Substitutions in a minibinder against the UPF0235 protein GYA53_00815

The target was GYA53_00815, a bacterial protein of the UPF0235 family; the sequence used may represent one domain of it. The binding site comprised its N-terminal strand and an adjacent surface formed by further strands and the end of a helix. All structures and effects on binding were computed, and none was tested experimentally.

Target sequence: MRLEIRSVMAGKVEERKHERQIITVRVQPKSRQQQLIQLSATEFKARLKAAPDRGQANAELLALLADYLGLPPSRLTIIQGKTARTKLIEIKNTATPEKTS

Starting binder, 69 residues: GPPPSVIYLLISFKMLRKIVEAYENGKRKKGYEHLSRKELRLLKREYLRLRANGEDPPDILYEIRIINQ

Co-folded model of the target and the binder:
Amino acid sequence: MRLEIRSVMAGKVEERKHERQIITVRVQPKSRQQQLIQLSATEFKARLKAAPDRGQANAELLALLADYLGLPPSRLTIIQGKTARTKLIEIKNTATPEKTS
Amino acid sequence: GPPPSVIYLLISFKMLRKIVEAYENGKRKKGYEHLSRKELRLLKREYLRLRANGEDPPDILYEIRIINQ
């Protein structure tokens, strides 16, 4: 049994500012229990409690991913598939300023 | 022989710390209950190495592969 590890966002400061990680998440809404499973380096499966209403399910997904990764939610953006079961999510090296009002 | 099994973790150093600290206290971090004692020992070794080398800013994201051979 051995462990391989690499920093996804390590590098020169300028490179870190522009570096991004994209993951794919397949979503199952209206589940009894919330669950997140990592299937590969870049693929996840998520069971969400929220109904398939895009606003509620997407908010739940981003919160679940942020908690799982150990990152603030502002590091995560759905960049494709906001209304689809399969979503592409960008994890940025720096927090995106968020307007909340 | 059979192909090695692989566990994938995409986590920040902050979450790696939480997983290891839970393990040190005889507990399992929620969402990571599937990790075996052998896997947790490897993660603890790597956590201590990263911390000792100053590779420990909490928001650094790591790709970790645990390969069972």
């Amino acid at each position: 049994m051995r462990l391989e590890i690499r920093s996804v966002m390590a590098g020169k400061v300028e490179e870190r500012k522009h570096e991004r990680q994209i993951i794919t998440v397949r979503v199952q809404p209206k589940s009894r229990q919330q669950q997140l499973i990592q299937l590969s380096a870049t693929e996840f499966k998520a069971r969400l409690k929220a109904a398939p209403d895009r606003g509620q399910a997407n908010a739940e997904l981003l919160a679940l991913l942020a908690d799982y990764l150990g990152l603030p939610p502002s590091r995560l953006t759905i960049i494709q598939g906001k209304t689809a079961r399969t979503k592409l999510i960008e994890i940025k090296n720096t927090a995106t300023p968020e307007k909340t009002s | 022989g059979p192909p090695p099994s692989v566990i994938y973790l995409l986590i920040s150093f902050k979450m790696l710390r939480k997983i290891v600290e839970a393990y040190e206290n005889g507990k399992r971090k929620k969402g990571y209950e599937h990790l075996s004692r052998k896997e947790l020992r490897l993660l603890k070794r790597e956590y201590l190495r990263l911390r000792a080398n100053g590779e420990d800013p909490p928001d650094i994201l790591y790709e970790i592969r645990i390969i069972n051979q």

In the starting model, the binder's second strand paired with the target's N-terminal strand, with backbone hydrogen bonds from binder L61, E63, R65 and I67 to target V8, R6, E4 and R2, respectively. The binder's second helix covered target M1, L3 and I5. Its first strand lay against target Q38, F44 and L69, while binder M15 and Y32 reached target G70 and Y68. Each variant was made from, and compared with, the best design at that point, termed the parent sequence.

1. The E46->A substitution was predicted to reduce affinity for the target sharply. Binder E46, in the second helix, had rested against target L3 and I5, and the variant gave no reliable model of the complex. Alanine may have been too small to cover these hydrophobic residues.

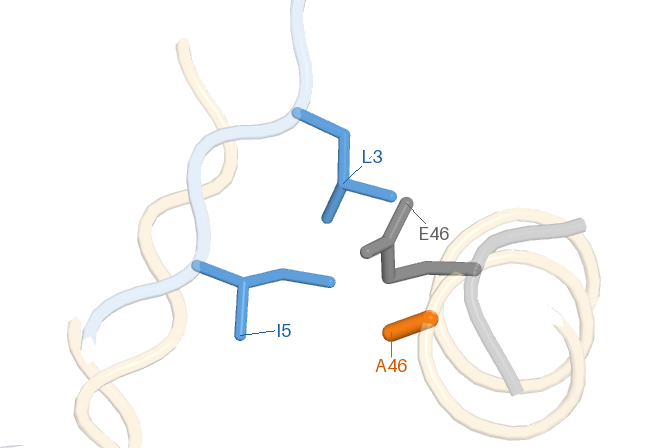
E46->A beside target L3 and I5, with the old side chain in gray, the new one in orange and target residues in blue. These views use one predicted model apiece and draw its polar contacts as dashes; some don't hold up in repeat predictions, and the text doesn't count them.

2. The computed effect of D59->Y + I64->F on affinity was strongly detrimental. Binder D59, in a loop, had only grazed target L71 and R75, whereas I64, in the second strand, had packed against target L3 and I5. The variant could not be placed with confidence. Either aromatic ring might have crowded the interface, but their effects were not separated.

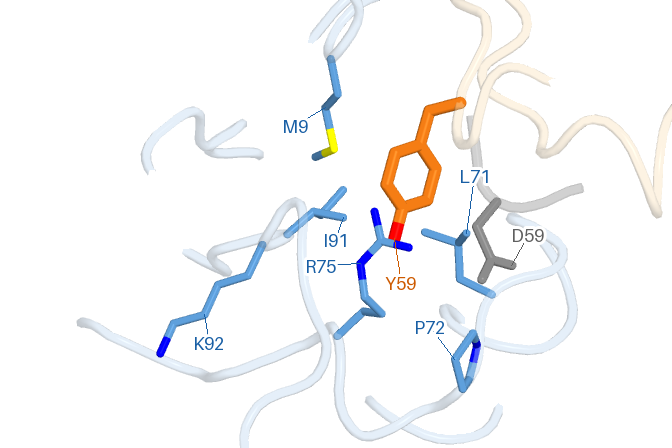
D59->Y near target L71, P72 and R75, with the variant overlaid on the earlier design's pose.

3. Modeling placed G31->N above the parent sequence in affinity. The loop glycine had scarcely reached target Y68, whereas asparagine packed against it, and binder Y8 gained a contact with target L39. Adding a side chain probably filled space beside the tyrosine. This variant became the parent sequence.

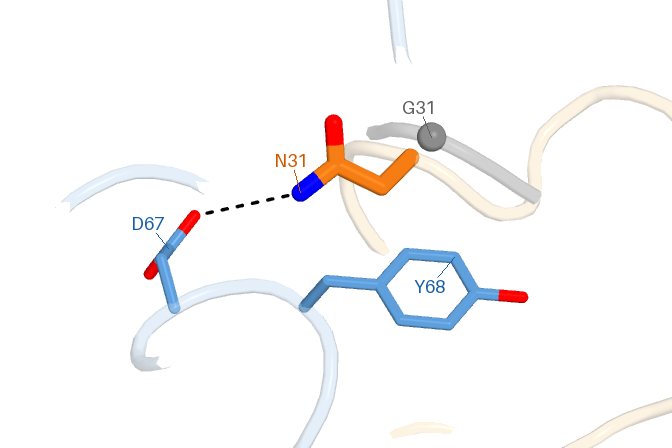
G31->N beside target D67 and Y68.

4. The S12->H variant showed greatly reduced predicted binding. Binder S12, in the first strand, had hydrogen-bonded to the backbone of target L69 and G70 and sat against G70. No dependable pose was obtained with histidine, suggesting that an imidazole ring did not fit where the small serine approached the target's main chain.

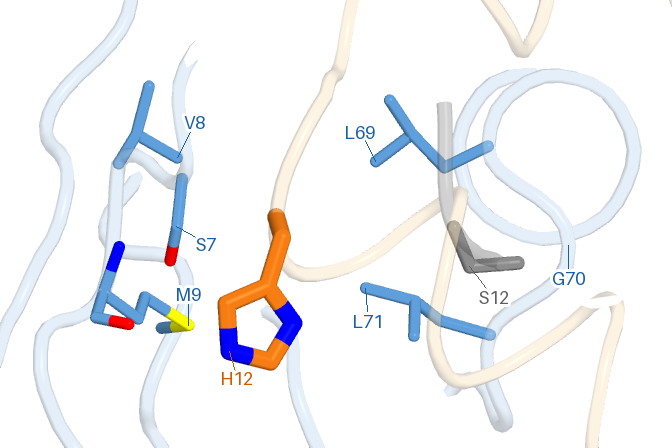
S12->H near target L69, G70 and L71, with the variant overlaid on the earlier design's pose.

5. In the calculations, I60->G appeared to compromise binding severely. Binder I60, just before the second strand, had made only marginal contact with target S7 and M9, yet the variant had no well-defined bound position. Glycine may have loosened the backbone leading into the paired strand.

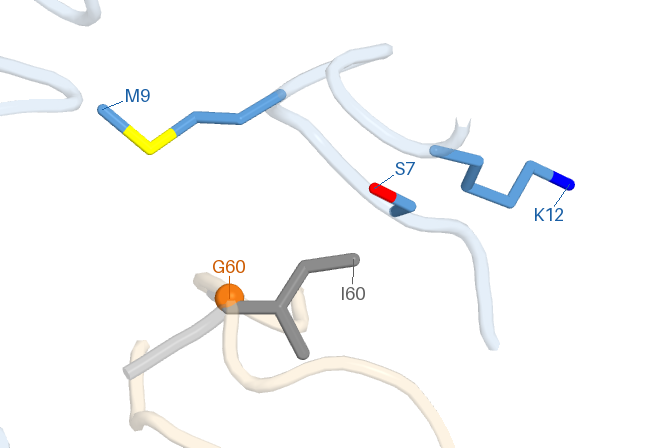
I60->G near target S7, M9 and K12, with the variant overlaid on the earlier design's pose.

6. The K30->F substitution was expected to lower affinity substantially. Binder K30, in a loop, had no consistent contact with the target, and the phenylalanine variant could not be positioned reliably. The contacts did not explain this result.

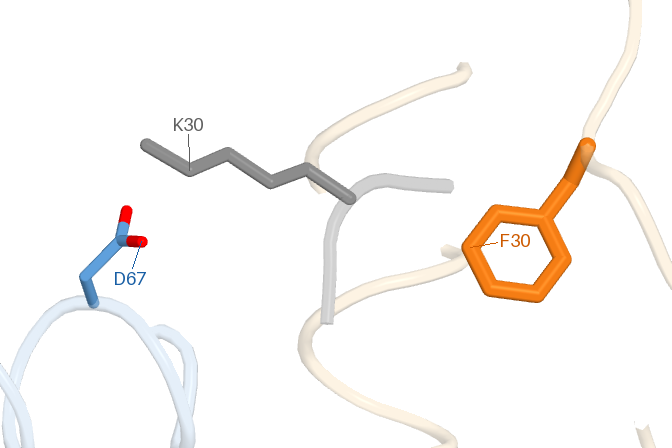
K30->F near target D67, with the variant overlaid on the earlier design's pose.

7. The predicted effect of Y62->F on affinity was markedly unfavorable. Both residues packed against target I5 and S7 from the binder's second strand. The hydroxyl group evidently mattered in the model, although the contacts did not show why.

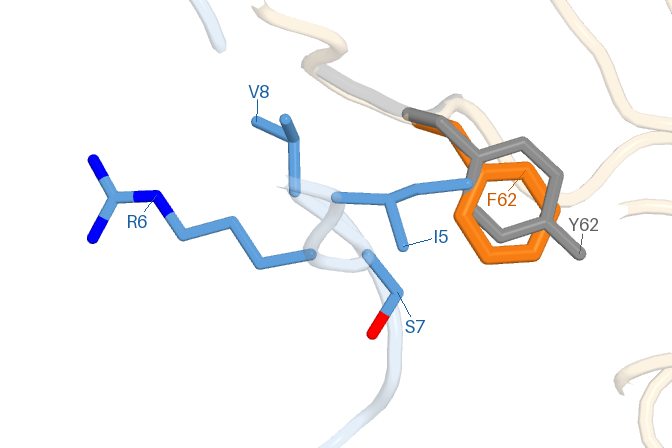
Y62->F beside target I5, R6 and S7.

8. L9->F + Y32->F fell far below the parent sequence in computed affinity. Binder L9, in the first strand, had lightly touched target Q38 and Y68. Binder Y32, in a loop, had packed against target Y68 and hydrogen-bonded to its backbone, a bond that a phenylalanine side chain cannot form. No reliable complex emerged, and this variant alone did not identify the cause.

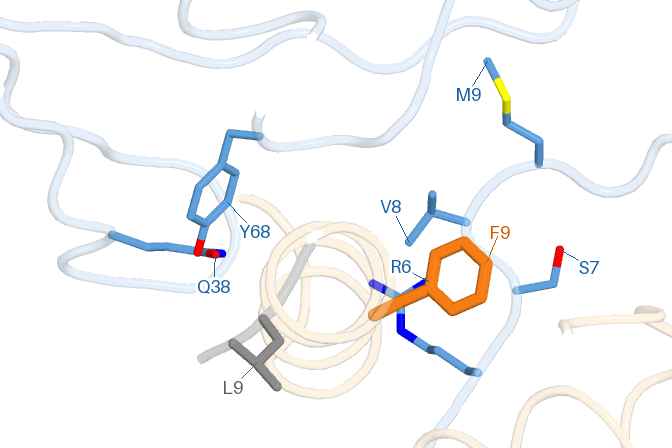
L9->F near target Q38 and Y68, with the variant overlaid on the earlier design's pose.

9. The L9->F + E63->K variant showed much weaker modeled binding. Binder E63 had formed both a backbone hydrogen bond and a salt bridge with target R6. The pose shifted, and K63 instead paired with target E14, close to the like charge of target R16. Binder F9 only brushed target Q38, while binder Y8 lost target Q38 and L39. Reversing the charge opposite target R6 plausibly displaced the strand, although L9->F may also have contributed.

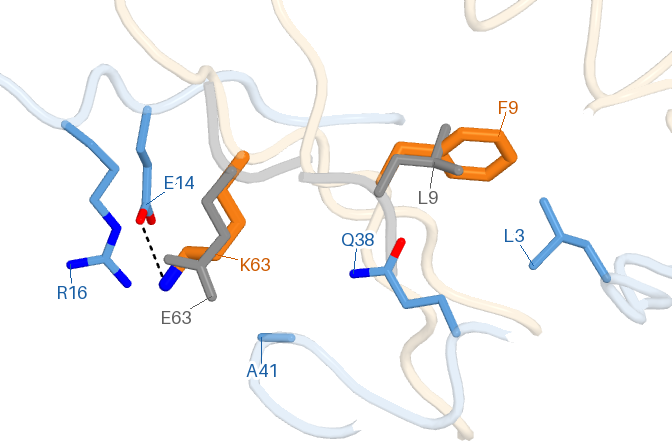
E63->K + L9->F with target E14, R16 and Q38, with the old binder overlaid on the new pose.

10. Y32->F + I60->T appeared to boost binding in the model. Binder F32 retained packing on target Y68 without the hydrogen bond, and T60 extended the light contact with target S7 and M9 to A10 and G11. Nearby, binder P57 reached target G11, D59 formed a salt bridge with target R16, and L61 added a backbone hydrogen bond to target M9. These gains suggested better seating of the loop and strand, although neither substitution was tested alone. Tolerance of F32 here made L9->F the likelier liability in variant 8. Both substitutions were carried into the new parent sequence.

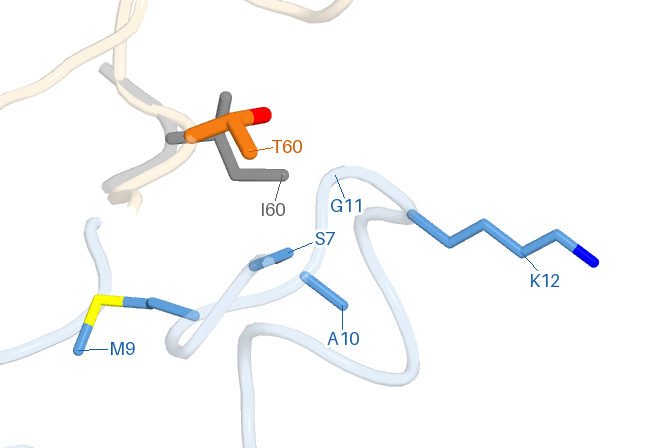
I60->T beside target S7, M9, A10 and G11.

11. The E46->P substitution was predicted to be roughly neutral with respect to affinity. Proline preserved the packing on target L3 and I5, although a hydrogen bond that the parent made between binder N31 and target D67 was lost. Taken with the alanine result, this suggested that position 46 needed enough carbon surface more than a negative charge. The parent sequence was retained.

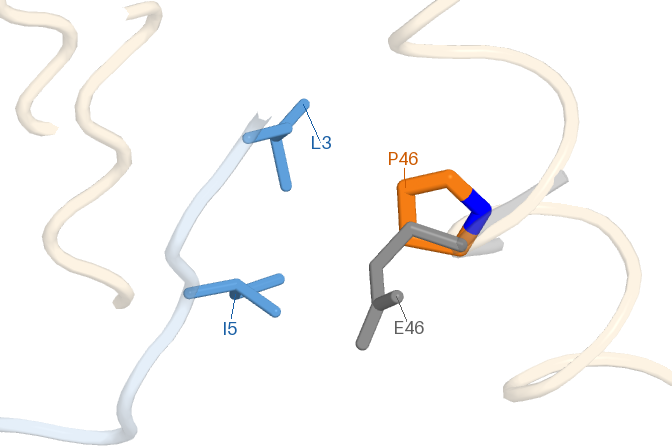
E46->P beside target L3 and I5.

12. The modeled effect of I64->Y on affinity was detrimental. Tyrosine still contacted target L3 and I5, but binder P57 lost target G11, D59 lost its salt bridge to target R16, and E63 no longer packed on target R6. The larger ring may have disturbed the seating of the strand, consistent with the outcome of variant 2, which also had an aromatic residue here.

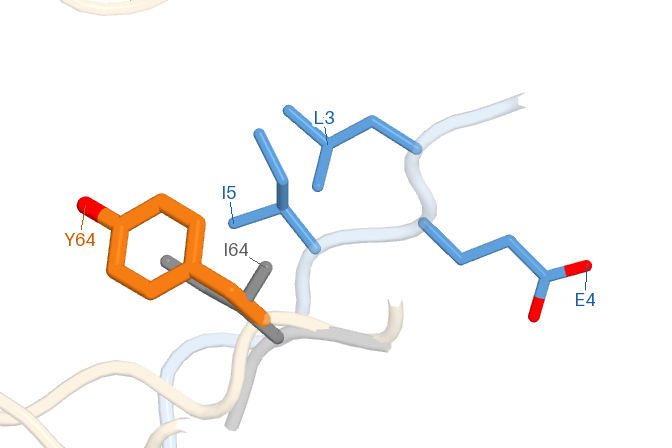
I64->Y beside target L3, E4 and I5.

13. Calculated affinity put L9->A + K38->R well below the parent sequence. Binder A9 kept only a slight contact with target Q38. In the second helix, binder K38 had packed on target M1, whereas arginine found no stable partner. Binder L10 also lost target F44, and L42 lost target R2. Both parts of the interface thus appeared to loosen, with neither substitution isolated as the cause.

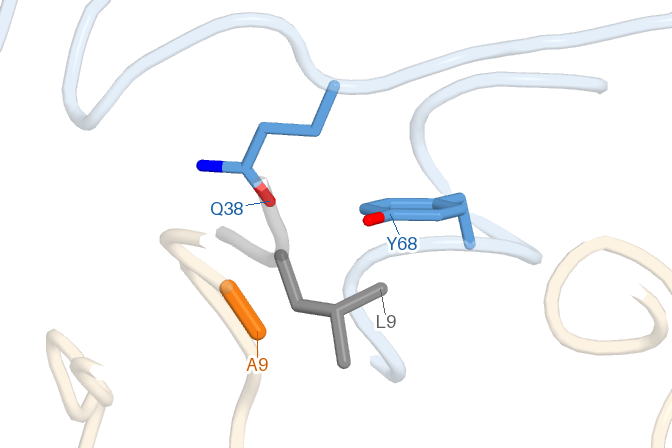
L9->A near target Q38 and Y68.

14. The L10->P + L42->E variant showed a large loss of predicted binding. Binder L10 had made a backbone hydrogen bond to target Q38 and packed on F44 and L69. Proline, which has no backbone NH, touched target Q38, Y68 and L69 but lost that bond and the F44 contact. Binder L42 had covered target M1, R2 and L3, whereas glutamate reached only M1. Disruption of the strand and introduction of charge at a hydrophobic patch were both plausible causes.

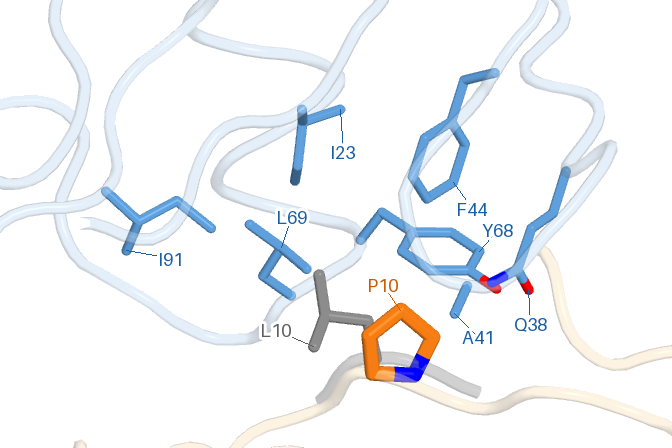
L10->P among target Q38, F44, Y68 and L69.

15. According to the model, L9->S appeared to be neutral. Serine, like leucine, only skimmed target Q38 and Y68. Binder P57 and Y62 gained contacts with target K12 and R6, respectively, while N31 lost its hydrogen bond to target D67. Position 9 therefore seemed not to require a large side chain, which cast more suspicion on K38->R in variant 13, although alanine and serine need not behave alike. The substitution was not adopted.

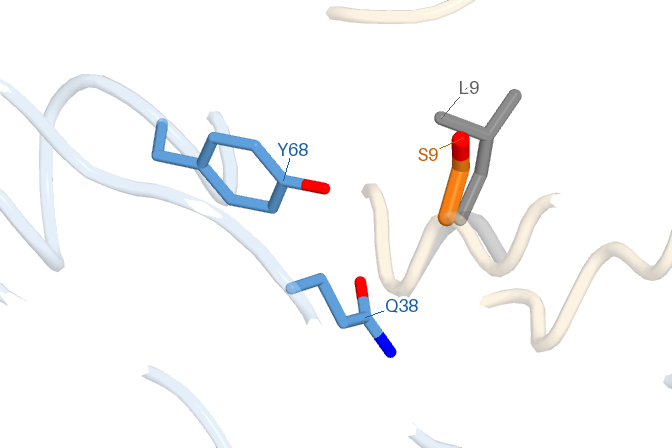
L9->S near target Q38 and Y68.

16. The Y8->E + E63->R substitutions were predicted to weaken affinity greatly. In the first strand, binder E8 kept contact with target S40 and A41 and hydrogen-bonded to the A41 backbone, but lost the tyrosine's packing on target Q38. Binder R63 hydrogen-bonded to target Q21, but gave up the backbone bond and salt bridge with target R6 and placed a positive charge beside it. As in variant 9, repulsion was a likely factor, though again not an isolated one.

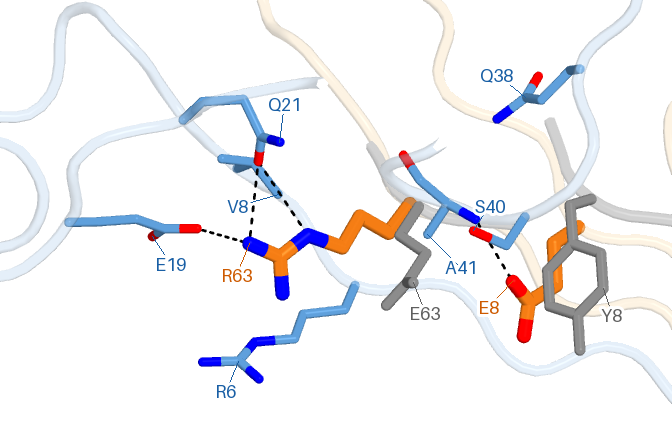
E63->R + Y8->E with target R6, Q21, Q38, S40 and A41.

17. The expected effect of M15->K on affinity was beneficial. Binder M15, in the first helix, had touched only target G70. Lysine packed along target Y68, L69 and G70 and hydrogen-bonded to the backbone of D67. Its amino group probably suited the carbonyls exposed at the end of the target helix. Binder K30 also gained a hydrogen bond to target Q34, and N31 exchanged its bond to target D67 for one to the L36 backbone. This variant became the parent sequence.

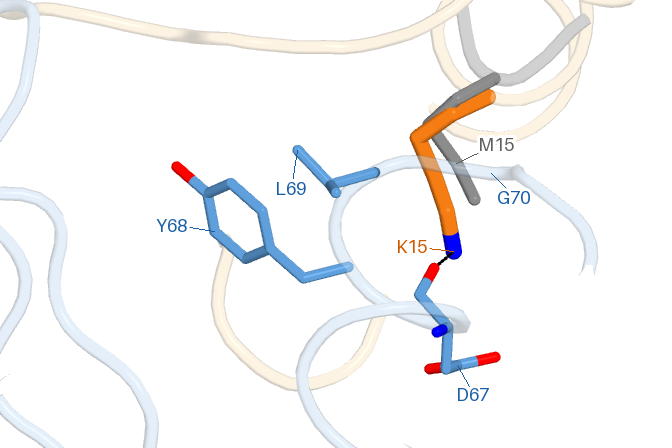
M15->K beside target D67, Y68, L69 and G70.

18. Modeling ranked I11->Q below the parent sequence in affinity. Binder I11, in the first strand, had packed against target Y68. Glutamine kept this contact and added hydrogen bonds to both the backbone and the side chain of that tyrosine. These bonds may not have compensated for burying a polar group in place of a hydrophobic, strand-favoring residue.

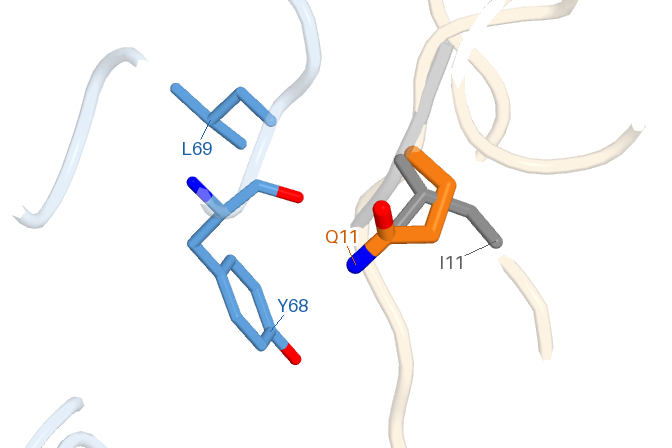
I11->Q beside target Y68 and L69.

19. The D59->F + T60->R variant showed severely reduced computed binding. In the parent, binder D59 packed on target L71 and formed a salt bridge with target R75; phenylalanine only packed against R75. Binder R60 leaned on target S7, replacing threonine's light contacts along the target loop. Binder P57, Y8 and L42 lost target G11, A41 and R2, respectively. Loss of the charge pair and added bulk in the loop could each have contributed.

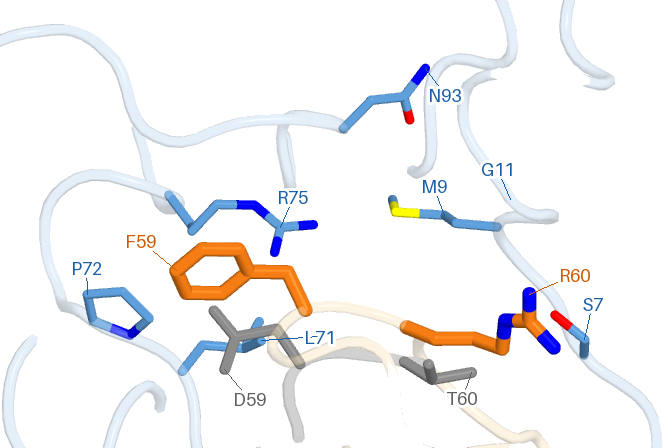
D59->F + T60->R with target S7, M9, G11, L71 and R75.

The best design overall was variant 17, which carried M15->K + G31->N + Y32->F + I60->T. Its predicted binding was far better than that of the starting design, and its interface was modeled with confidence.

Final binder: GPPPSVIYLLISFKKLRKIVEAYENGKRKKNFEHLSRKELRLLKREYLRLRANGEDPPDTLYEIRIINQ

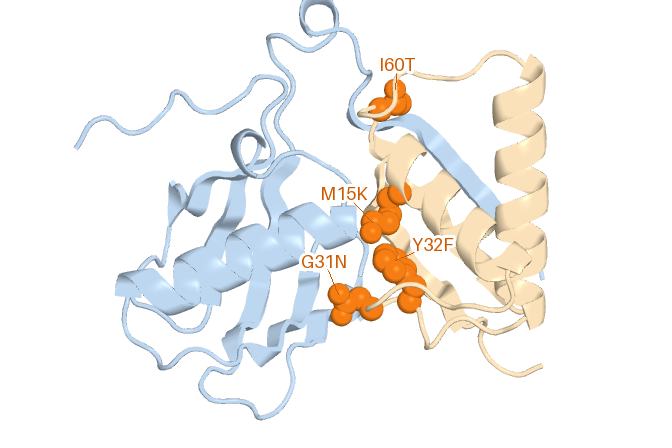
The final complex, with the target in pale blue, the binder in pale orange and side chains differing from the start as orange spheres.

The predictions favored a binder that paired through L61, E63, R65 and I67 with the target's N-terminal strand, with an acidic residue at 63 opposite target R6 and a basic one at 65 opposite target E4. Target M1, L3 and I5 were covered by aliphatic surface from binder L42, L43, I64 and I66, supported by K38, glutamate or proline at 46, and tyrosine specifically at 62. The preferred loop before the paired strand held D59 near target R75 and threonine at 60.

On the adjacent surface, the models favored binder L10 against target Q38 and F44, hydrophobic I11 against target Y68, and a small hydrogen-bonding residue at 12 against the target's L69 and G70 backbone. Binder K15 at the end of the target helix, with N31 and F32 around target Y68, completed this patch.

The predictions argued against alanine at binder position 46, histidine at 12, glutamine at 11, glycine at 60, phenylalanine at 30 or 62, and tyrosine at 64. Positive charge at 63, aromatic residues at 9 or 59, glutamate at 8 or 42, proline at 10 and arginine at 38 or 60 were also disfavored, but only on the evidence of paired substitutions.